Q: A lone phenylalanine sits among the serines and aliphatic side chains of this binding site. What protein is it part of?

A: A carrier domain-containing protein from Lentisphaerota, possibly just one domain of it. All structures and binding outcomes here come from computation rather than measurement.

Q: The target sequence is: MENPTADQVKAWLLEEISAITGTDAKLIDPSHSLSQNGISSMGFVELLIGISREFKIELLNSELSASDVASIDAFAAKIARTGS

The starting minibinder is: DEEARRFREKFEEEFEISFENMRIEKERMMEEGADPEDILDVIFYFFIQFLRFLLKELLENGFPREVWEVFREISERFEERVRELEERVRRAYQ

Backbone model:
Amino acid sequence: MENPTADQVKAWLLEEISAITGTDAKLIDPSHSLSQNGISSMGFVELLIGISREFKIELLNSELSASDVASIDAFAAKIARTGS
Amino acid sequence: DEEARRFREKFEEEFEISFENMRIEKERMMEEGADPEDILDVIFYFFIQFLRFLLKELLENGFPREVWEVFREISERFEERVRELEERVRRAYQ
Repeated sequence: MENPTADQVKAWLLEEISAITGTDAKLIDPSHSLSQNGISSMGFVELLIGISREFKIELLNSELSASDVASIDAFAAKIARTGS
Repeated sequence: DEEARRFREKFEEEFEISFENMRIEKERMMEEGADPEDILDVIFYFFIQFLRFLLKELLENGFPREVWEVFREISERFEERVRELEERVRRAYQ
């Protein structure tokens, strides 16, 4: 997917986090961080690989700030900006 | 096996460096009176940066199984240490 909106990225993230953690997507709080929503170190790795495949971006080479990872909402916005 | 031992040495070194830098920054923020939520966010940020470093190294080698197992072990140990540090922050602000 090229040029995703922040809303498209967020929807994708919620589905992936649900799959990784086994948590109902409606229980995932997008105002909280990945860690606060139960993503482990291996879950984060799985998520980064999926983001690279789905959005054709390399977050490993991107500048990430603490605020970019403070919430799922912020993370989705960062991914959308990196993919444009 | 020899390759896995090399990556273990590299990953263990990065573990110690990254965790020490995290601990130093956490102490600095506490001394400055930062909010606990900001401190926890910075701890998580350091954790993410450590994982990105290790994952970048793993990807350069095409995910060989033995290196992946070292990566998984070290990442889980780092996470455990991070969780302990987060708990100390929360306890200090009760």

How do they meet?

A: Binder helix 2 lies against target Phe44 and its neighbours, while helix 3 covers target Ser41, Met42 and Val45. Each variant edits the binder and is compared with the current lead, initially this design.

Q: What happens with isoleucine 48 to glutamate and glutamate 76 to arginine?

A: Ile48 rests on target Phe44, and Glu76 grazes target Ser41 and Met42. The variant is predicted to bind much more weakly. No reliable pose emerges, perhaps because a carboxylate is costly to bury against an aromatic ring.

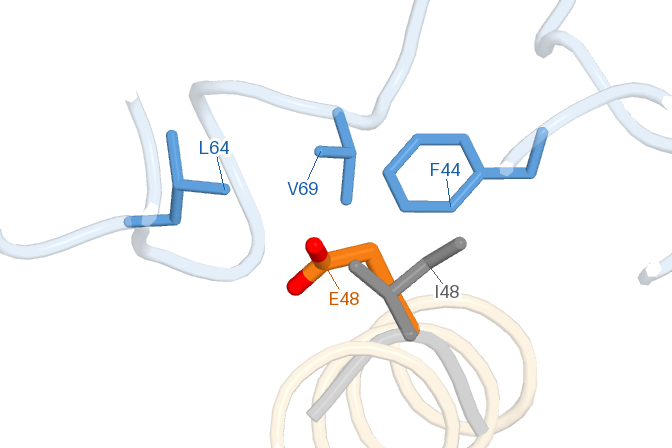
Isoleucine 48 to glutamate near target Phe44, Leu64 and Val69, with the old side chain gray, the new orange and target residues blue. Dashes in these pictures mark polar contacts in a single prediction; the text counts only contacts that most of the models share.

Q: And leucine 55 to phenylalanine with arginine 72 to glutamine?

A: Leu55 sits against target Val45, Leu48 and Leu60, and Arg72 against target Met42. This is a poorer predicted binder. Its placement is uncertain, and the rigid ring may fit that aliphatic patch badly.

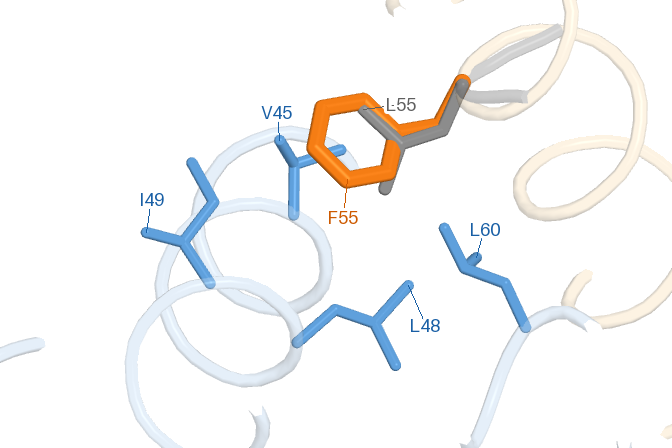
Leucine 55 to phenylalanine beside target Val45, Leu48 and Leu60.

Q: What about aspartate 41 to valine and phenylalanine 47 to tyrosine?

A: Asp41 brushes target Ala70, and Phe47 leans on target Ser41. The pair is predicted to be tolerated, with little change. Val41 meets target Ala66 and Ala70, and Tyr47 hydrogen-bonds to target Ser41, but these contacts bring no evident gain and neither edit is kept.

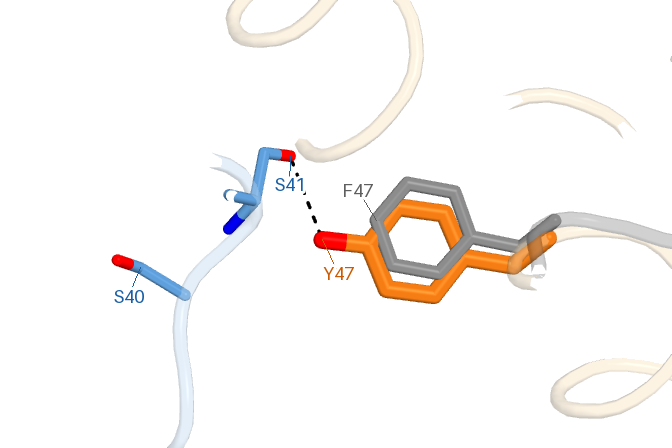
Phenylalanine 47 to tyrosine beside target Ser40 and Ser41.

Q: How about isoleucine 48 to tyrosine, arginine 52 to isoleucine and glutamate 79 to aspartate?

A: Ile48 touches target Phe44. Arg52 lies on target Leu60 and Leu64 and hydrogen-bonds to the backbone of target Leu59, Leu60 and Ser62, while Glu79 hydrogen-bonds to target Ser41. The variant is predicted to bind far more tightly and becomes the current lead.

In a shifted pose, Tyr48 spans target Leu34, Ser35, Phe44, Ala66 and Val69 and hydrogen-bonds to the Ser35 backbone. Ile52 settles on target Leu64 and Ser65, and Asp79 preserves the bonds to target Ser41. Tyrosine plausibly suits a greasy hollow with a polar rim, though the three edits share the credit.

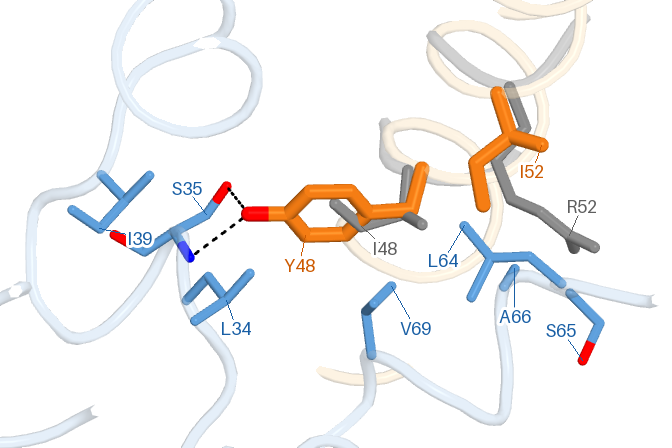
Arginine 52 to isoleucine and isoleucine 48 to tyrosine near target Leu34, Ser35, Leu64 and Val69, with the old binder laid onto the new pose.

Q: What of leucine 55 to isoleucine, phenylalanine 71 to tryptophan and serine 75 to glutamine?

A: Leu55 now contacts target Phe44, Val45 and Leu60. Phe71 touches target Val45, and Ser75 skims target Ser41 and Met42. Together the edits are predicted to be severely damaging. The model finds no dependable pose, possibly because altered branching and added bulk spoil a close fit.

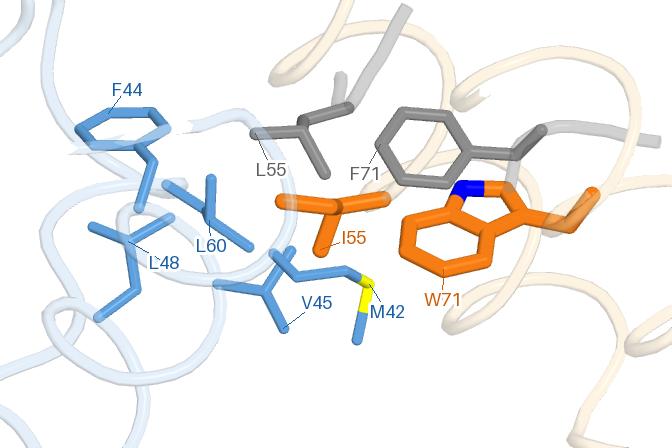
Leucine 55 to isoleucine and phenylalanine 71 to tryptophan around target Met42, Phe44, Val45 and Leu60.

Q: And glutamate 37 to leucine, aspartate 41 to glutamate and isoleucine 52 to glutamine?

A: Glu37 and Asp41 only graze target His32 and Gln36, respectively, whereas Ile52 rests on target Leu64 and Ser65. A far poorer predicted binder results. Its pose is unresolved, and polar glutamine may cover target Leu64 less well.

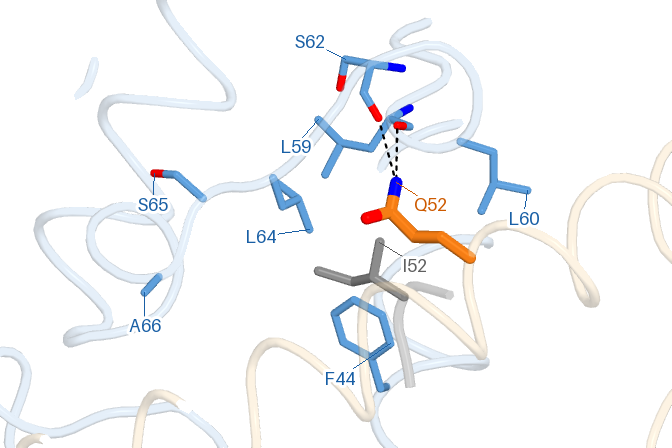
Isoleucine 52 to glutamine near target Leu64 and Ser65.

Q: What comes of leucine 51 to asparagine, leucine 59 to asparagine and arginine 72 to histidine?

A: Leu51 lies on target Ser41 and Phe44, Leu59 touches target Leu60, and Arg72 brushes target Met42. The variant is predicted to bind much more weakly. As the pose moves, Asn51 hydrogen-bonds to target Ser41 but leaves Phe44, Asn59 loses steady contact, and His72 meets target Met42. Binder Tyr48 also loses its bond to the target Ser35 backbone. The new polar contact apparently cannot repay these losses.

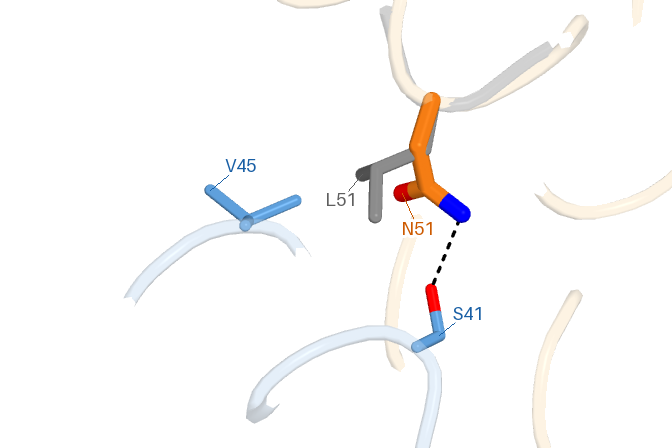
Leucine 51 to asparagine near target Ser41 and Val45, with the old binder laid onto the new pose.

Q: How about phenylalanine 44 to tryptophan, glutamine 49 to tyrosine and leucine 51 to phenylalanine?

A: The binder's own Phe44 rests on target Ser35 and Gln36, Gln49 skims target Ala66, and Leu51 contacts target Ser41 and Phe44. This set is predicted to be highly damaging. No convincing complex forms, and the larger side chains may crowd the interface.

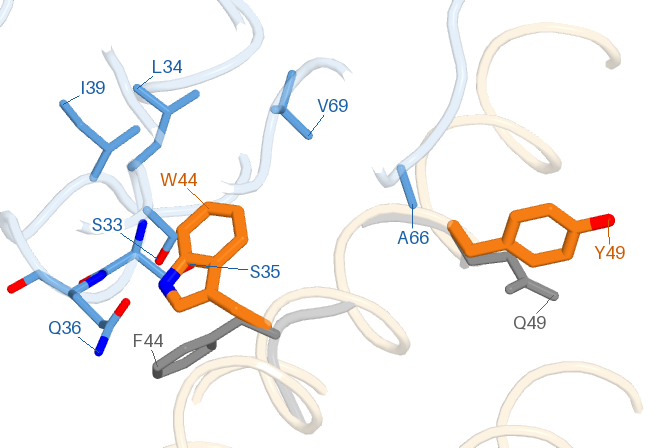
Phenylalanine 44 to tryptophan and glutamine 49 to tyrosine near target Ser35, Gln36 and Ala66, overlaid on the earlier pose.

Q: And phenylalanine 47 to lysine with leucine 59 to histidine?

A: Phe47 now only grazes target Ser35 and Ser41, and Leu59 touches target Leu60. The pair is predicted to be advantageous, giving a new current lead. Lys47 hydrogen-bonds to target Ser35, while His59 keeps the contact with target Leu60 and adds a hydrogen bond to Asn61. Either may help by matching the site's polar edges.

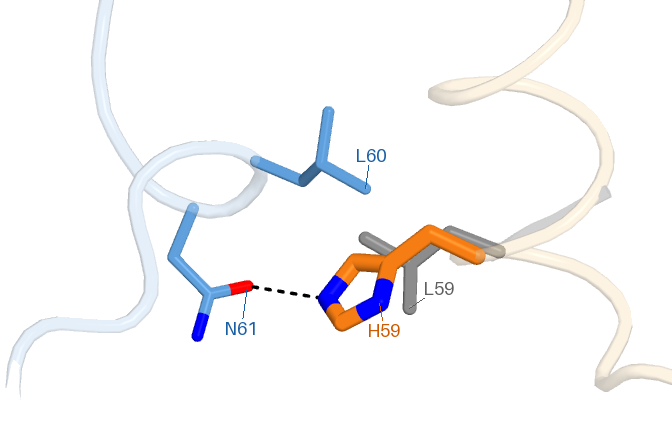
Leucine 59 to histidine beside target Leu60 and Asn61.

Q: What about tyrosine 48 to leucine and valine 67 to leucine?

A: Tyr48 covers target Leu34, Phe44, Ala66 and Val69 and hydrogen-bonds to both the backbone and side chain of target Ser35. Val67 has no steady contact. The variant is a far poorer predicted binder. Leu48 reaches only target Phe44 and Val69, and binder Lys47 also lets go of target Ser35. Since Leu67 stays off the target, losing tyrosine is the likely cause.

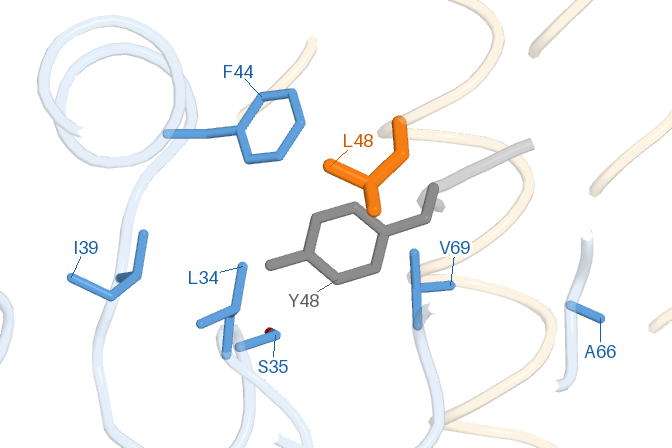
Tyrosine 48 to leucine among target Leu34, Ser35, Phe44, Ala66 and Val69.

Q: What if tyrosine 48 to leucine comes with isoleucine 39 to valine and histidine 59 to valine?

A: Tyr48 has those same contacts, Ile39 has no lasting ones, and His59 engages target Leu60 and Asn61. This combination is predicted to bind far more weakly. The bonds to target Ser35 vanish again, and Val59 merely brushes target Leu60, so both polar edges seem to suffer.

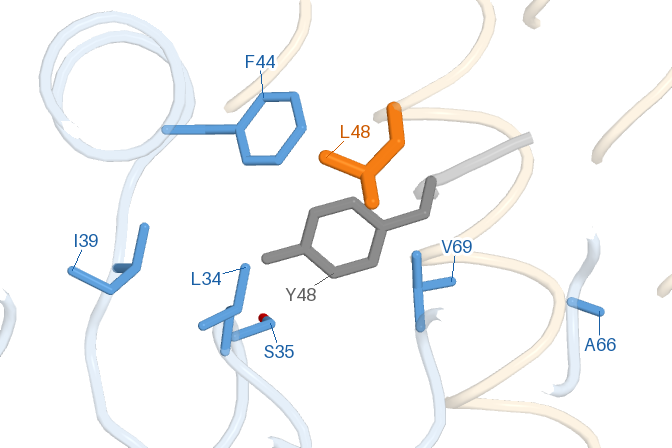
Tyrosine 48 to leucine near target Leu34, Ser35, Phe44 and Val69.

Q: And leucine 51 to methionine with leucine 55 to phenylalanine?

A: Both leucines touch target Phe44, with Leu51 also on target Ser41 and Leu55 on target Val45 and Leu60. The edits are predicted to be strongly damaging. No trustworthy pose appears although both remain hydrophobic, suggesting that shape matters here.

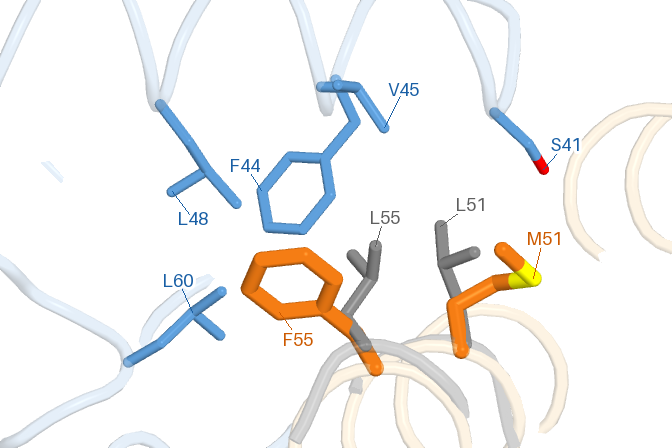
Leucine 55 to phenylalanine and leucine 51 to methionine around target Phe44, Val45 and Leu60, overlaid on the earlier pose.

Q: What of leucine 55 to serine and aspartate 79 to lysine?

A: Leu55 covers target Phe44, Val45 and Leu60, and Asp79 hydrogen-bonds to the backbone and side chain of target Ser41. This is a much poorer predicted binder, without a settled pose. Serine probably leaves the greasy patch unfilled, and lysine cannot accept hydrogen bonds as a carboxylate does.

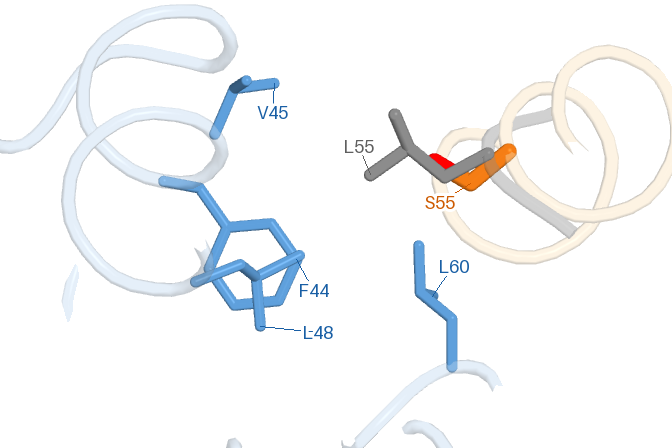
Leucine 55 to serine near target Phe44, Val45, Leu48 and Leu60.

Q: How about tyrosine 48 to lysine, leucine 51 to aspartate and tryptophan 68 to tyrosine?

A: Tyr48 and Leu51 flank target Phe44, while Trp68 lies on target Met42 and Val45. The variant is predicted to bind far more weakly. It has no reliable placement, plausibly because charges now face the hydrophobic centre.

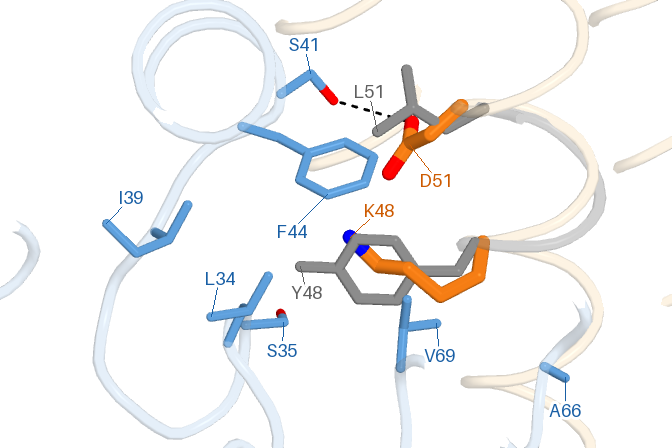
Tyrosine 48 to lysine and leucine 51 to aspartate near target Ser35, Ser41 and Phe44.

Q: And tyrosine 48 to leucine, leucine 51 to alanine and glutamate 60 to lysine?

A: Tyr48 bridges target Ser35 and Phe44, Leu51 touches target Ser41 and Phe44, and Glu60 has no steady contact. The trio is predicted to be very damaging. The pose shifts, with Leu48 retaining only target Phe44 and Val69, and Ala51 only target Ser41. The smaller side chains probably leave the centre underpacked.

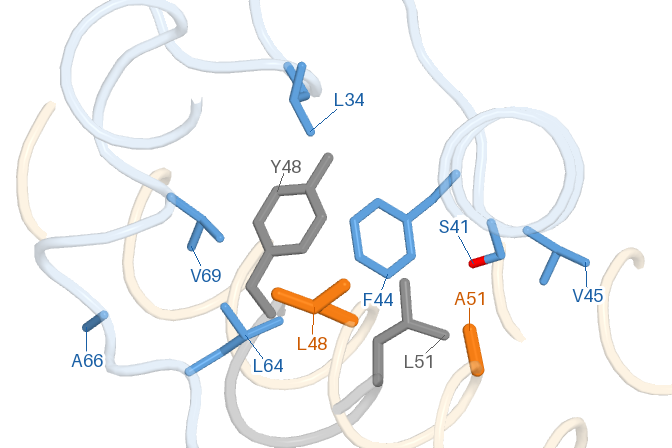
Tyrosine 48 to leucine and leucine 51 to alanine near target Ser41, Phe44 and Val69.

Q: What about tyrosine 48 to tryptophan, leucine 51 to glutamate and leucine 55 to aspartate?

A: All three original residues press on target Phe44. The result is a far poorer predicted binder, with no credible pose. Acids on this nonpolar surface could explain that, so little can be concluded about tryptophan itself.

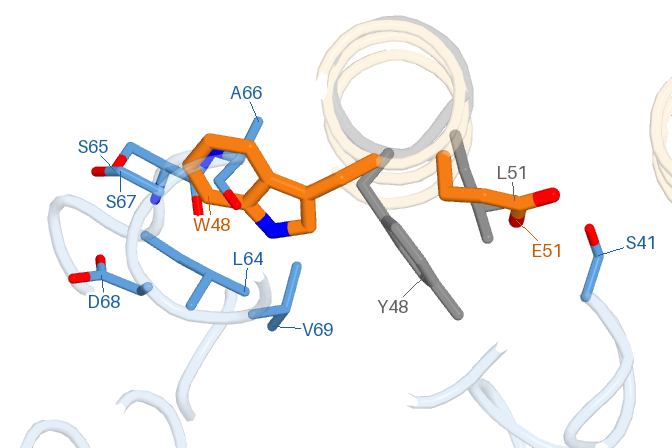
Tyrosine 48 to tryptophan and leucine 51 to glutamate near target Ser41, Ala66 and Val69, overlaid on the earlier pose.

Q: And leucine 40 to arginine, isoleucine 52 to proline and phenylalanine 71 to tyrosine?

A: Leu40 skims target Gln36, Ile52 rests on target Leu64 and Ser65, and Phe71 on target Met42 and Val45. The variant is predicted to bind much more weakly. Its pose is uncertain, and proline may distort the binder's main contact helix.

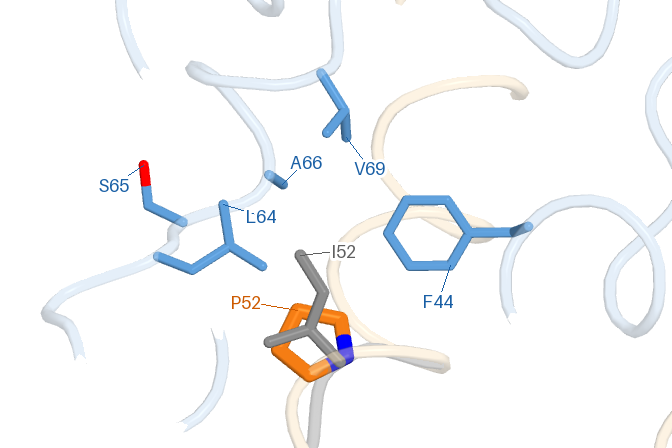
Isoleucine 52 to proline near target Leu64 and Ser65, overlaid on the earlier pose.

Q: What happens with glutamate 37 to threonine, leucine 51 to valine and lysine 56 to valine?

A: Glu37 grazes target His32, Leu51 contacts target Ser41 and Phe44, and Lys56 hydrogen-bonds to the backbone of target Ser62 and Leu64. These edits are predicted to be severely damaging, leaving no clear pose. Valine has less reach than leucine and cannot make lysine's bonds, and β-branched residues may also destabilize the helix.

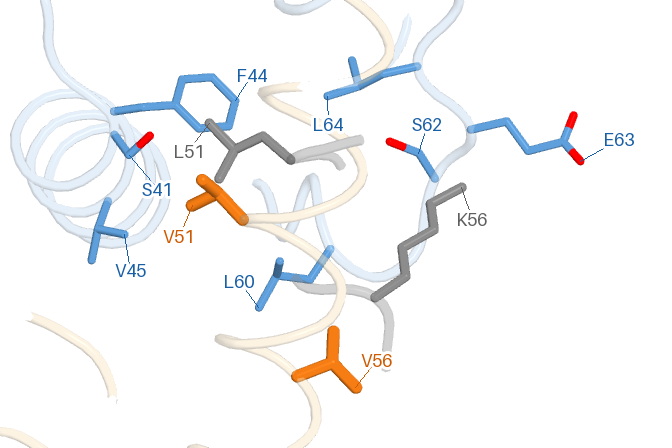
Leucine 51 to valine and lysine 56 to valine near target Ser41, Phe44, Ser62 and Leu64.

Q: Which design is best overall?

A: The one carrying Lys47, Tyr48, Ile52, His59 and Asp79. It is predicted to bind far more tightly than the starting design, with a confidently modelled interface.

Its sequence is: DEEARRFREKFEEEFEISFENMRIEKERMMEEGADPEDILDVIFYFKYQFLIFLLKELHENGFPREVWEVFREISERFDERVRELEERVRRAYQ

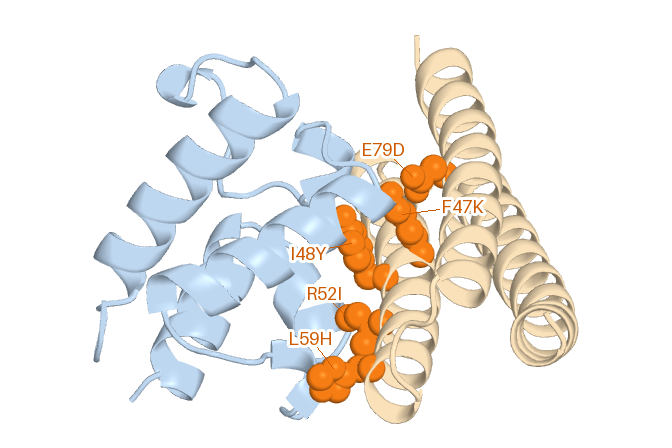
The whole final complex, with the target pale blue, the binder pale orange and side chains that differ from the start as orange spheres.

Q: What does this target want from a binder?

A: The predictions favor a closely fitted hydrophobic centre with polar edges. At the centre, binder Tyr48 packs against target Phe44 while bonding to Ser35, and is the best-supported choice. Leucines at binder positions 51 and 55 also cover that phenylalanine, with Ile52 on target Leu64. Binder Trp68 and Phe71 cover target Met42 and Val45, and binder Phe44 and Tyr45 line the side near target Gln36 and Ala66.

At the edges, the predictions favor hydrogen bonds from binder Lys47, Lys56, His59 and Asp79 to target Ser35, the Ser62 to Leu64 backbone, Asn61 and Ser41, respectively. They disfavor charges in the centre, resizing or reshaping the two leucines, trading Tyr48 for leucine, and proline within helix 2, though each of these comes bundled with other edits.